# Side chains at the interface: a minibinder for CarQ

Our target was CarQ, an RNA polymerase sigma factor from Planctomycetota, and the sequence we used may cover just one domain of it. Sigma factors guide bacterial RNA polymerase to promoters.

Here is the target sequence: MASKHDVFAELFSKHQLRLFGYVFGLVRSQADARDIVQQTAITAWQKFDQFDTSTDFFRWTVTIAKYEALRFLTYQRRSAIYFDDELMTQLGEDAAELSNDYVESEFNALSQCLHKLTPTDAKLVECRYELGLGTRQISELLDRTQSSVCNSLKRIRSNLARCIEMQLVREEKS

And here is the starting binder, a helical protein of 82 residues: MSSKEKLMRIARELMGKDMTREELLKILKRAIKVARKMNTPKAKELVEALEKLEEEFKEGKANEDEAQDEIVALLMQFLFNQ

Backbone model:
Amino acid sequence: MASKHDVFAELFSKHQLRLFGYVFGLVRSQADARDIVQQTAITAWQKFDQFDTSTDFFRWTVTIAKYEALRFLTYQRRSAIYFDDELMTQLGEDAAELSNDYVESEFNALSQCLHKLTPTDAKLVECRYELGLGTRQISELLDRTQSSVCNSLKRIRSNLARCIEMQLVREEKS
Amino acid sequence: MSSKEKLMRIARELMGKDMTREELLKILKRAIKVARKMNTPKAKELVEALEKLEEEFKEGKANEDEAQDEIVALLMQFLFNQ
């Protein structure tokens, strides 16, 4: 009788090439797609007990691959909104100098306004502005219609502009 | 005012209201001019993207909403990745 590991290995092997093609379509790099598929395999194995064998294994792994692709893309890029401790340490003196020149009140206001976004809107901002993804890619990765993505980005832009203006006025008065 | 600050102000202008075709063409010229002065690899990429968008917009391949959205995205991506 085949072990759980053997069942998983056969299922994943059967769909691996198709999954690679899907991921390559998202990231346009063979090396990156290979890394994402490898991580998808690891995560899918860790979660295999949760897989309903009466359902489509490929679609299940695509869901995991979308998550892993977003994680991979986020790791490759630094968010100007959130300076993590590792980046600040690596930038050391440069980060300190930027802090001293950080009289750019507009960037401070933008950062504060970005922190007020809902998790859903913050994810859109990350995808569009930090990761540089097109609205079609965002639509696919987040399982939203392209129209919904476009409408949300327009609303977010308008809200950010108003928030920044109010923040700058408030900080000047303080 | 630094080139980075000038690009941030252009982005704010674009976020604050819907722009006409004439306004967008003027904004594209301003953004390209400012970005060219920075003369870094990332700034050169921004210039190339803005010039491509300007040409597509002049040819009618993008409408005002699409162009405005793309300009904001290009500027913000540049500003976030500096």
């Amino acid at each position: 009788m085949a072990s759980k590991h053997d069942v998983f290995a056969e299922l994943f092997s059967k769909h691996q090439l198709r999954l690679f093609g899907y991921v390559f379509g998202l990231v346009r790099s063979q090396a990156d797609a290979r890394d994402i598929v490898q991580q998808t395999a690891i995560t899918a194995w860790q979660k295999f007990d949760q897989f309903d064998t009466s359902t489509d294994f490929f679609r299940w792994t695509v869901t995991i691959a979308k998550y892993e692709a977003l994680r991979f893309l986020t790791y490759q890029r630094r968010s100007a909104i959130y300076f993590d401790d590792e980046l600040m340490t690596q930038l050391g003196e440069d980060a300190a100098e930027l802090s001293n020149d950080y009289v750019e009140s507009e960037f401070n206001a933008l950062s504060q306004c970005l922190h007020k976004l809902t998790p859903t809107d913050a994810k859109l901002v990350e995808c569009r502005y930090e990761l540089g993804l097109g609205t079609r890619q965002i639509s696919e990765l987040l399982d939203r219609t392209q129209s919904s993505v476009c409408n949300s980005l327009k609303r977010i832009r308008s809200n950010l502009a108003r928030c920044i203006e109010m923040q700058l006025v408030r900080e000047e008065k303080s | 005012m630094s080139s980075k600050e000038k690009l941030m102000r252009i982005a704010r202008e674009l976020m604050g209201k819907d722009m006409t075709r004439e306004e967008l063409l003027k904004i594209l010229k301003r953004a390209i001019k400012v970005a060219r002065k920075m003369n870094t690899p990332k700034a050169k990429e921004l210039v190339e993207a803005l010039e491509k968008l300007e040409e597509e917009f002049k040819e009618g391949k993008a409408n005002e909403d699409e162009a405005q959205d793309e300009i904001v995205a290009l500027l913000m991506q540049f500003l976030f990745n500096q």

The site was a largely helical surface of the target. It included the nonpolar Phe107, Leu110 and Leu114, the aromatic Tyr129, the acidic Glu104, Glu106 and Glu130, and the basic Arg128, Lys154 and Arg157. The binder faced it mainly with its first and fourth helices.

Every structure and every effect on binding that you will see was computed, and none was measured. Each candidate carried one change to the binder and was compared with the parent, meaning the best design up to that point.

## 1. M76S

With M76S, binding to the target was predicted to be far poorer. In the parent, Met76 on the binder's fourth helix lay against Leu110 and Tyr129 of the target. Once it became serine, the complex could not be modelled with confidence, so we had no new contacts to inspect. A short, polar side chain presumably could not cover the nonpolar surface that methionine reached. We kept the starting design.

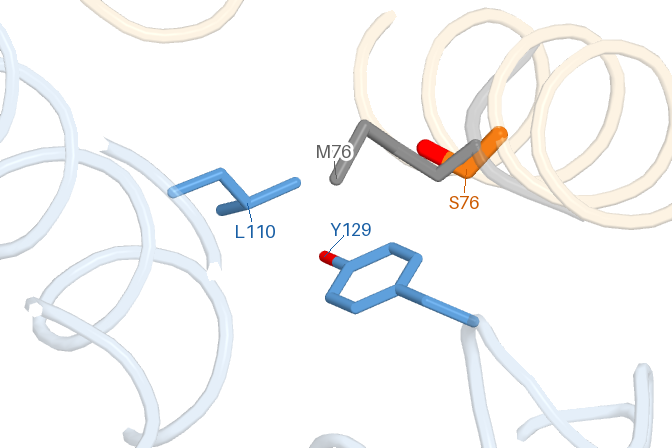
M76S is shown near target Leu110 and Tyr129, with the old side chain in gray, the new one in orange and target residues in blue, as in all the close-ups. Throughout, dashed lines are the polar contacts of just the one model drawn; some don't hold up in repeat predictions, and the text doesn't count them.

## 2. F80Y

Carrying F80Y, the binder was expected to bind much less well than the parent. Phe80, near the end of the fourth helix, had nestled among the target's Ile81, Leu110, Leu114, Tyr129 and Glu130. Tyrosine kept only Leu114 and Glu130, and formed a hydrogen bond to the latter.

Notice that the new bond did not rescue the candidate. A hydroxyl is costly to bury, and making room for it may have drawn the ring away from its nonpolar neighbors. Phenylalanine stayed.

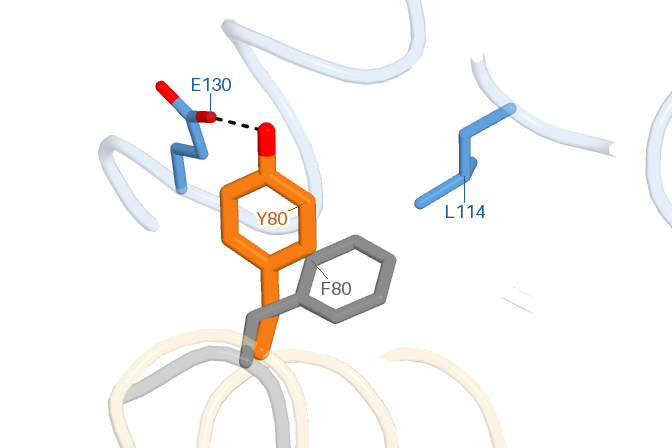
F80Y is shown with target Leu114 and Glu130, the old binder laid onto the new pose.

## 3. E5H

Next came E5H, and the predicted outcome was an improvement in binding. Glu5, on the binder's first helix, had rested against the target's Glu104, putting like charges close together. Histidine only grazed the target's Val103 and Glu106, although later models also showed it hydrogen bonding to Glu106.

Relief of repulsion was a plausible part of the gain, since a mostly neutral ring that can donate a hydrogen bond suits an acidic patch. This candidate became the parent.

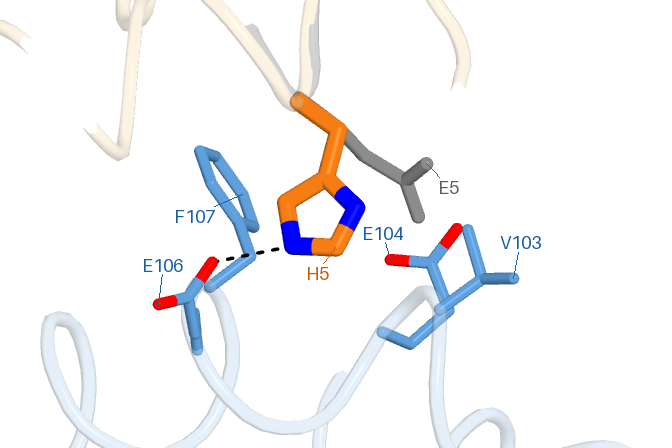
E5H is shown with target Val103, Glu104, Glu106 and Phe107.

## 4. R9Y

Under R9Y, modelled binding was impaired. One helical turn along from His5, the binder's Arg9 had leaned on the target's Glu106 and formed a salt bridge with it. Tyrosine made no consistent contact with the target. The likely lesson was that this acidic patch favored a long, positive side chain, which a neutral ring could not replace. We retained arginine.

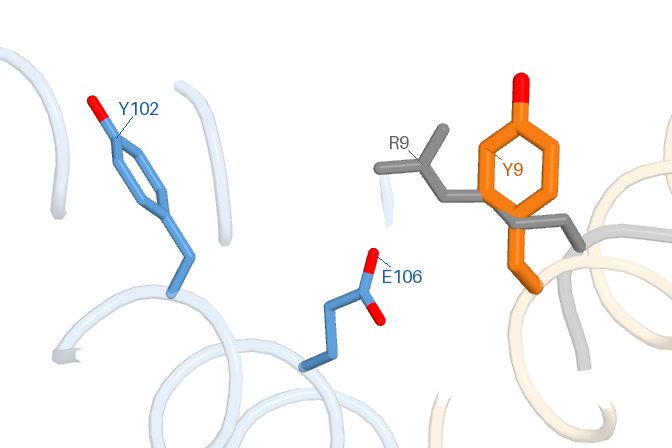
R9Y is shown with target Tyr102 and Glu106.

## 5. F80M

When F80M was made, binding was predicted to be comparable to the parent's. In this parent, the binder's Phe80 touched the target's Leu114, Tyr129 and Glu130, and methionine touched the same residues. So an aromatic ring did not appear essential, and a flexible, nonpolar chain of similar size could apparently fill the space. With nothing gained, the parent stood.

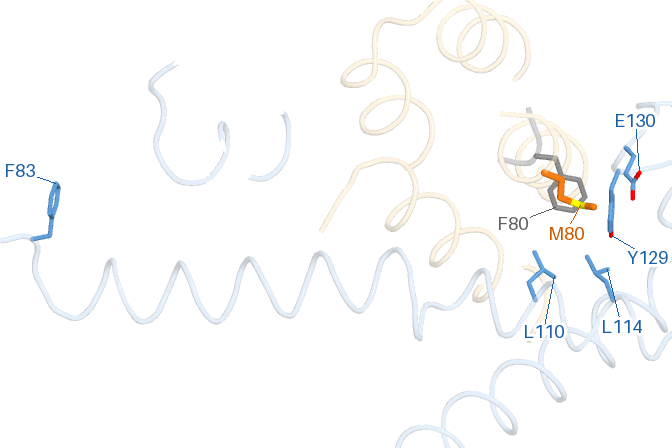
F80M is shown with target Phe83, Leu110, Leu114, Tyr129 and Glu130.

## 6. H5N

The candidate carrying H5N was weaker than the parent in predicted binding. The binder's His5 had brushed the target's Val103 and Glu106, whereas asparagine settled against Val103 alone. Elsewhere, the binder's Phe80 picked up a contact with the target's Leu110.

Asparagine also avoids a negative charge, so neutrality was apparently not the whole story. Histidine's reach toward Glu106 may have mattered, though such light contacts left the reason uncertain. His5 remained.

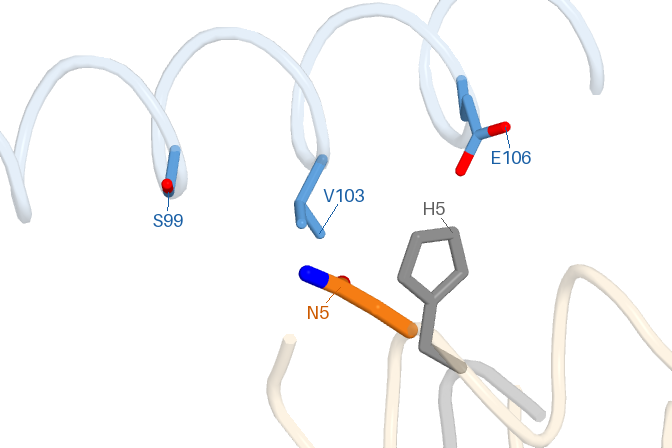
H5N is shown with target Ser99, Val103 and Glu106.

## 7. Q77H

We then came to Q77H, where the computed result was better binding. Gln77, on the binder's fourth helix, had lain against the target's Tyr129 and the loop residue Gly132. Histidine kept the Gly132 contact and hydrogen bonded to the target backbone at Tyr129 and Glu130. The binder's Asn81 also recovered a hydrogen bond to the Glu130 backbone, one seen in the starting design.

Exposed backbone offers polar partners in fairly fixed positions, and histidine, less flexible than glutamine, may have been well placed to meet them. The new parent carried E5H+Q77H.

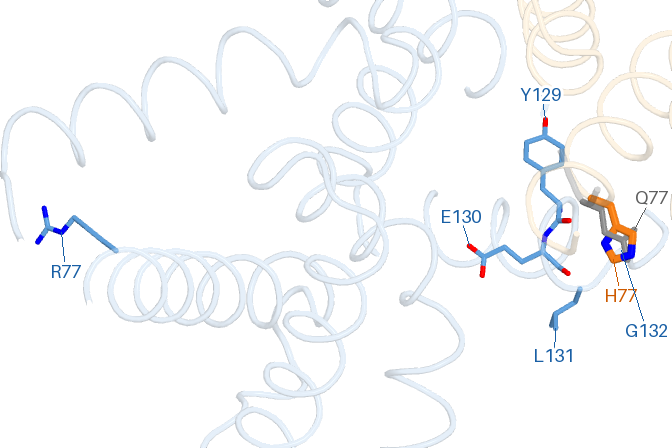
Q77H is shown with target Arg77, Tyr129, Glu130, Leu131 and Gly132.

## 8. V72Y

Binding under V72Y was predicted to be impaired. Val72, on the binder's fourth helix, sat against the target's Tyr129 and Arg157, and tyrosine kept both partners. The contacts shifted over on the binder's first helix, where Met15 gained the target's Ala161 and Ile164 while Arg12 lost Ile164.

The bulky ring may have nudged the binder into a less favorable seating, but the contacts alone did not settle this. The change was dropped.

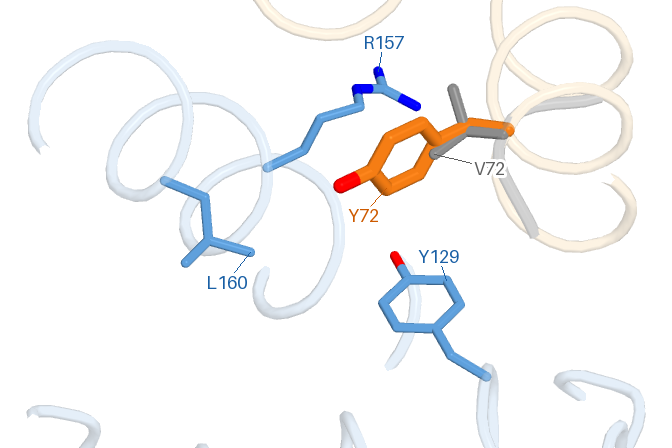
V72Y is shown with target Tyr129, Arg157 and Leu160, the old binder laid onto the new pose.

## 9. F80N

With F80N in place, binding was expected to be far poorer. Where the binder's Phe80 had pressed against the target's Leu114, Tyr129 and Glu130, asparagine made only glancing contact with Arg28, Tyr129 and Glu130. Leu114 was no longer engaged.

Compare this with methionine at the same position. Asparagine is both smaller and more polar, and it probably left the nonpolar surface poorly covered. We stayed with the parent.

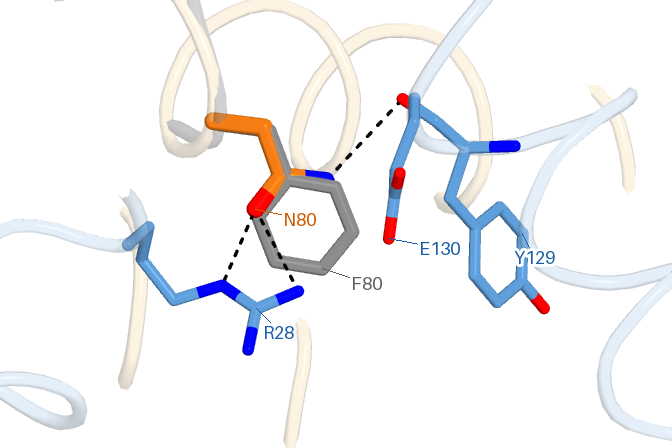
F80N is shown with target Arg28, Tyr129 and Glu130, the old binder laid onto the new pose.

## 10. V72L

Carrying V72L, the binder was about level with the parent in modelled binding. Leucine met the target's Tyr129 and Arg157, just as valine had. Around it, Arg157 exchanged its salt bridge to the binder's Asp69 for one to Asp18 and gained a contact with the binder's Gln68. The binder's Met15 also reached the target's Ala161.

There seemed to be room for a modestly larger aliphatic side chain, but no reward for it. Valine was kept.

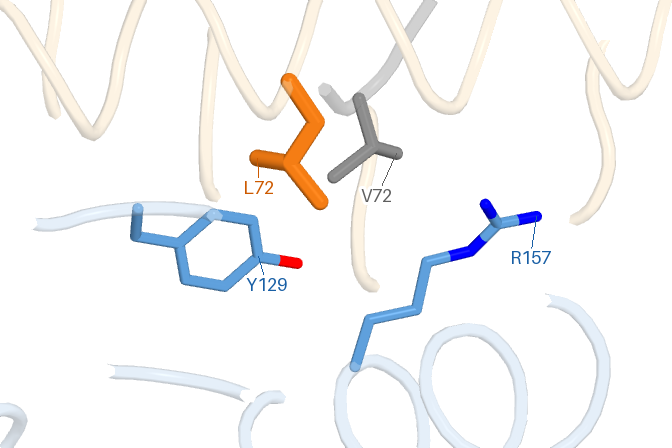
V72L is shown with target Tyr129 and Arg157.

## 11. E55K

The next change was E55K, and the prediction was essentially no difference in binding. Position 55 lay on the binder's third helix, and neither glutamate nor lysine engaged the target there in any steady way. Even a reversal of charge counted for little, presumably because it had no partner across the interface. The parent was unchanged.

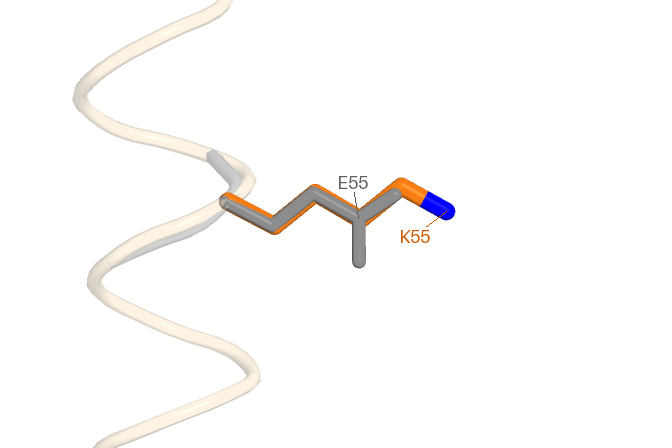
E55K is shown with the old binder laid onto the new pose and no target residue near enough to draw.

## 12. V72P

Under V72P, computed binding declined. Proline barely reached the target's Tyr129 and Arg157, against which the binder's Val72 had been seated. The salt bridge from the binder's Asp65 to the target's Lys154 disappeared too, although the binder's Phe80 gained the target's Leu110.

Proline lacks the backbone hydrogen that helical bonding needs. A distortion of the fourth helix would explain losses both at the change and two turns away. We set this candidate aside.

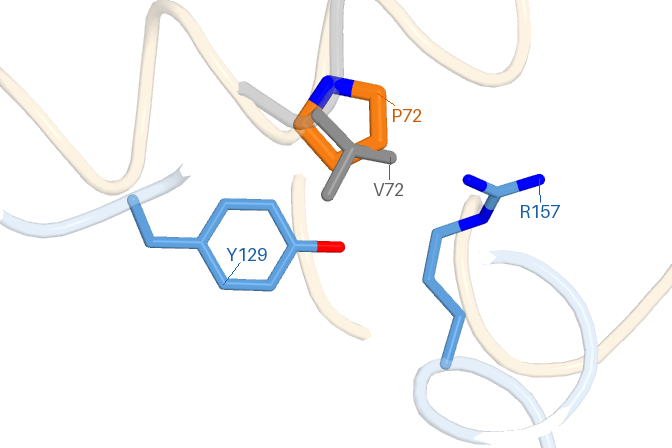
V72P is shown with target Tyr129 and Arg157.

## 13. K4L

When K4L was introduced, predicted binding stayed about the same. Lys4, early in the binder's first helix, had rested on the target's Phe107. Leucine only skimmed that residue, along with the target's Leu87 and Gln90. Elsewhere, the binder's Arg12 and Asn81 formed hydrogen bonds to the target's Tyr102 and Arg77, respectively, and the binder's Phe80 met the target's Phe83.

Those extra contacts brought no net benefit, and position 4 looked like a tolerant edge of the interface. Lysine stayed.

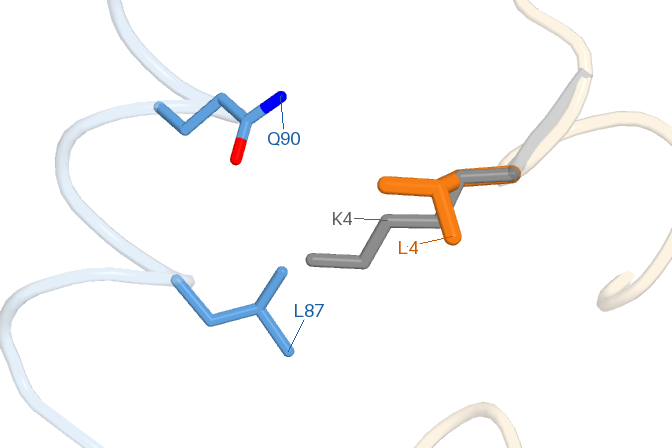
K4L is shown with target Leu87 and Gln90, the old binder laid onto the new pose.

## 14. F80H

The binder carrying F80H was predicted to bind less well than the parent. Of Phe80's target partners, Leu114, Tyr129 and Glu130, histidine retained only Glu130. The binder's His5 also lost its hydrogen bond to the target's Glu106, while gaining contact with Phe107.

The setback was smaller than with tyrosine or asparagine, but it pointed the same way: polarity appeared unwelcome here, even in a flat ring. The change was not carried forward.

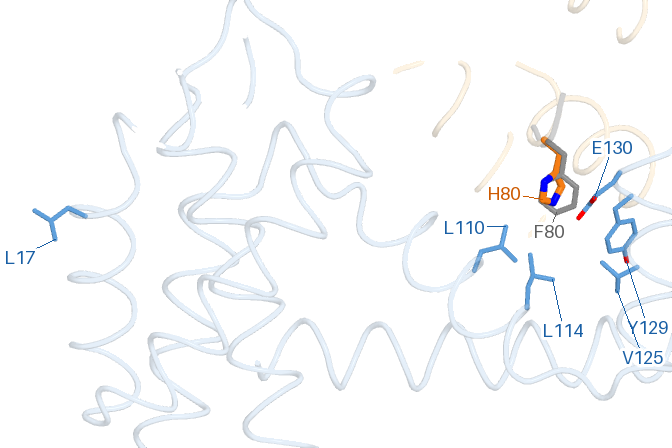
F80H is shown with target Leu17, Leu110, Leu114, Val125, Tyr129 and Glu130.

## 15. M76W

With M76W, the predicted outcome was a steep decline in binding. Tryptophan kept Met76's target partners, Leu110 and Tyr129, and added Leu114, Val125 and Leu160. But look at the rest of the binder. His77 lost its hydrogen bond to the backbone of the target's Tyr129, Phe80 lost contact with that same tyrosine, and His5 lost its bond to the target's Glu106.

The large, rigid ring probably made room for itself at its neighbors' expense. Together with the serine result, this suggested a close fit for methionine, which we kept.

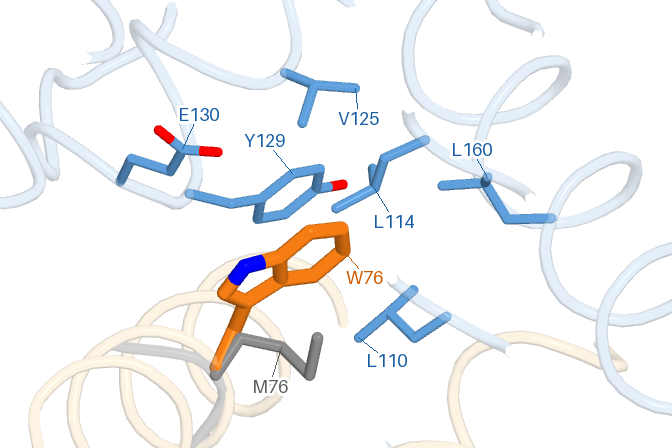
M76W is shown with target Leu110, Leu114, Val125, Tyr129, Glu130 and Leu160, the old binder laid onto the new pose.

## What the target asked of a binder

The best design carried E5H+Q77H. It was predicted to bind far better than the starting design, and its interface was modelled with confidence.

Here is its sequence: MSSKHKLMRIARELMGKDMTREELLKILKRAIKVARKMNTPKAKELVEALEKLEEEFKEGKANEDEAQDEIVALLMHFLFNQ

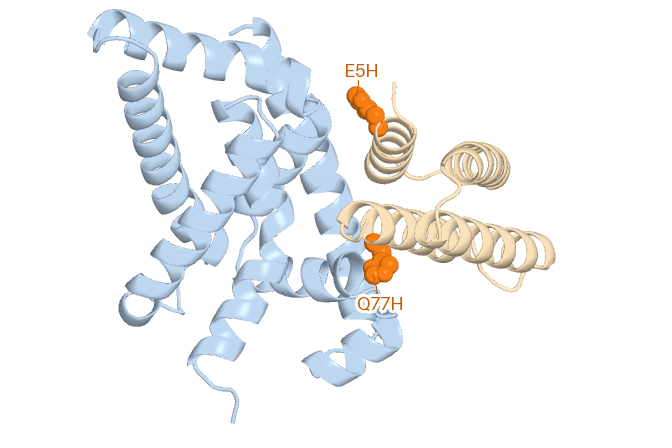
The final complex is shown with the target in pale blue, the binder in pale orange and the side chains changed by E5H+Q77H as orange spheres.

So what did the predictions favor? At the center, they favored well-fitted nonpolar side chains on the binder's fourth helix: methionine at 76 against the target's Leu110 and Tyr129, and phenylalanine or methionine at 80 against Leu114 and Tyr129. Position 72 suited valine or leucine, facing the target's Tyr129 and Arg157.

Around that center, they favored matched polar groups: histidine at binder position 77 for the target backbone at Tyr129 and Glu130, and histidine at 5 and arginine at 9 for the acidic patch around Glu106. The binder's Arg12, Asp18, Asp65, Asp69 and Glu70 made further salt bridges, and its Met8 and Leu79 covered the target's Phe107, but these positions were never varied. Binder positions 4 and 55 tolerated the changes tried.

The predictions argued against a negative charge at binder position 5, losing the positive one at 9, polar groups at 80, a much smaller or much larger residue at 76, and tyrosine or proline at 72. They favored side chains that fitted their own patch of the target while leaving their neighbors' contacts intact.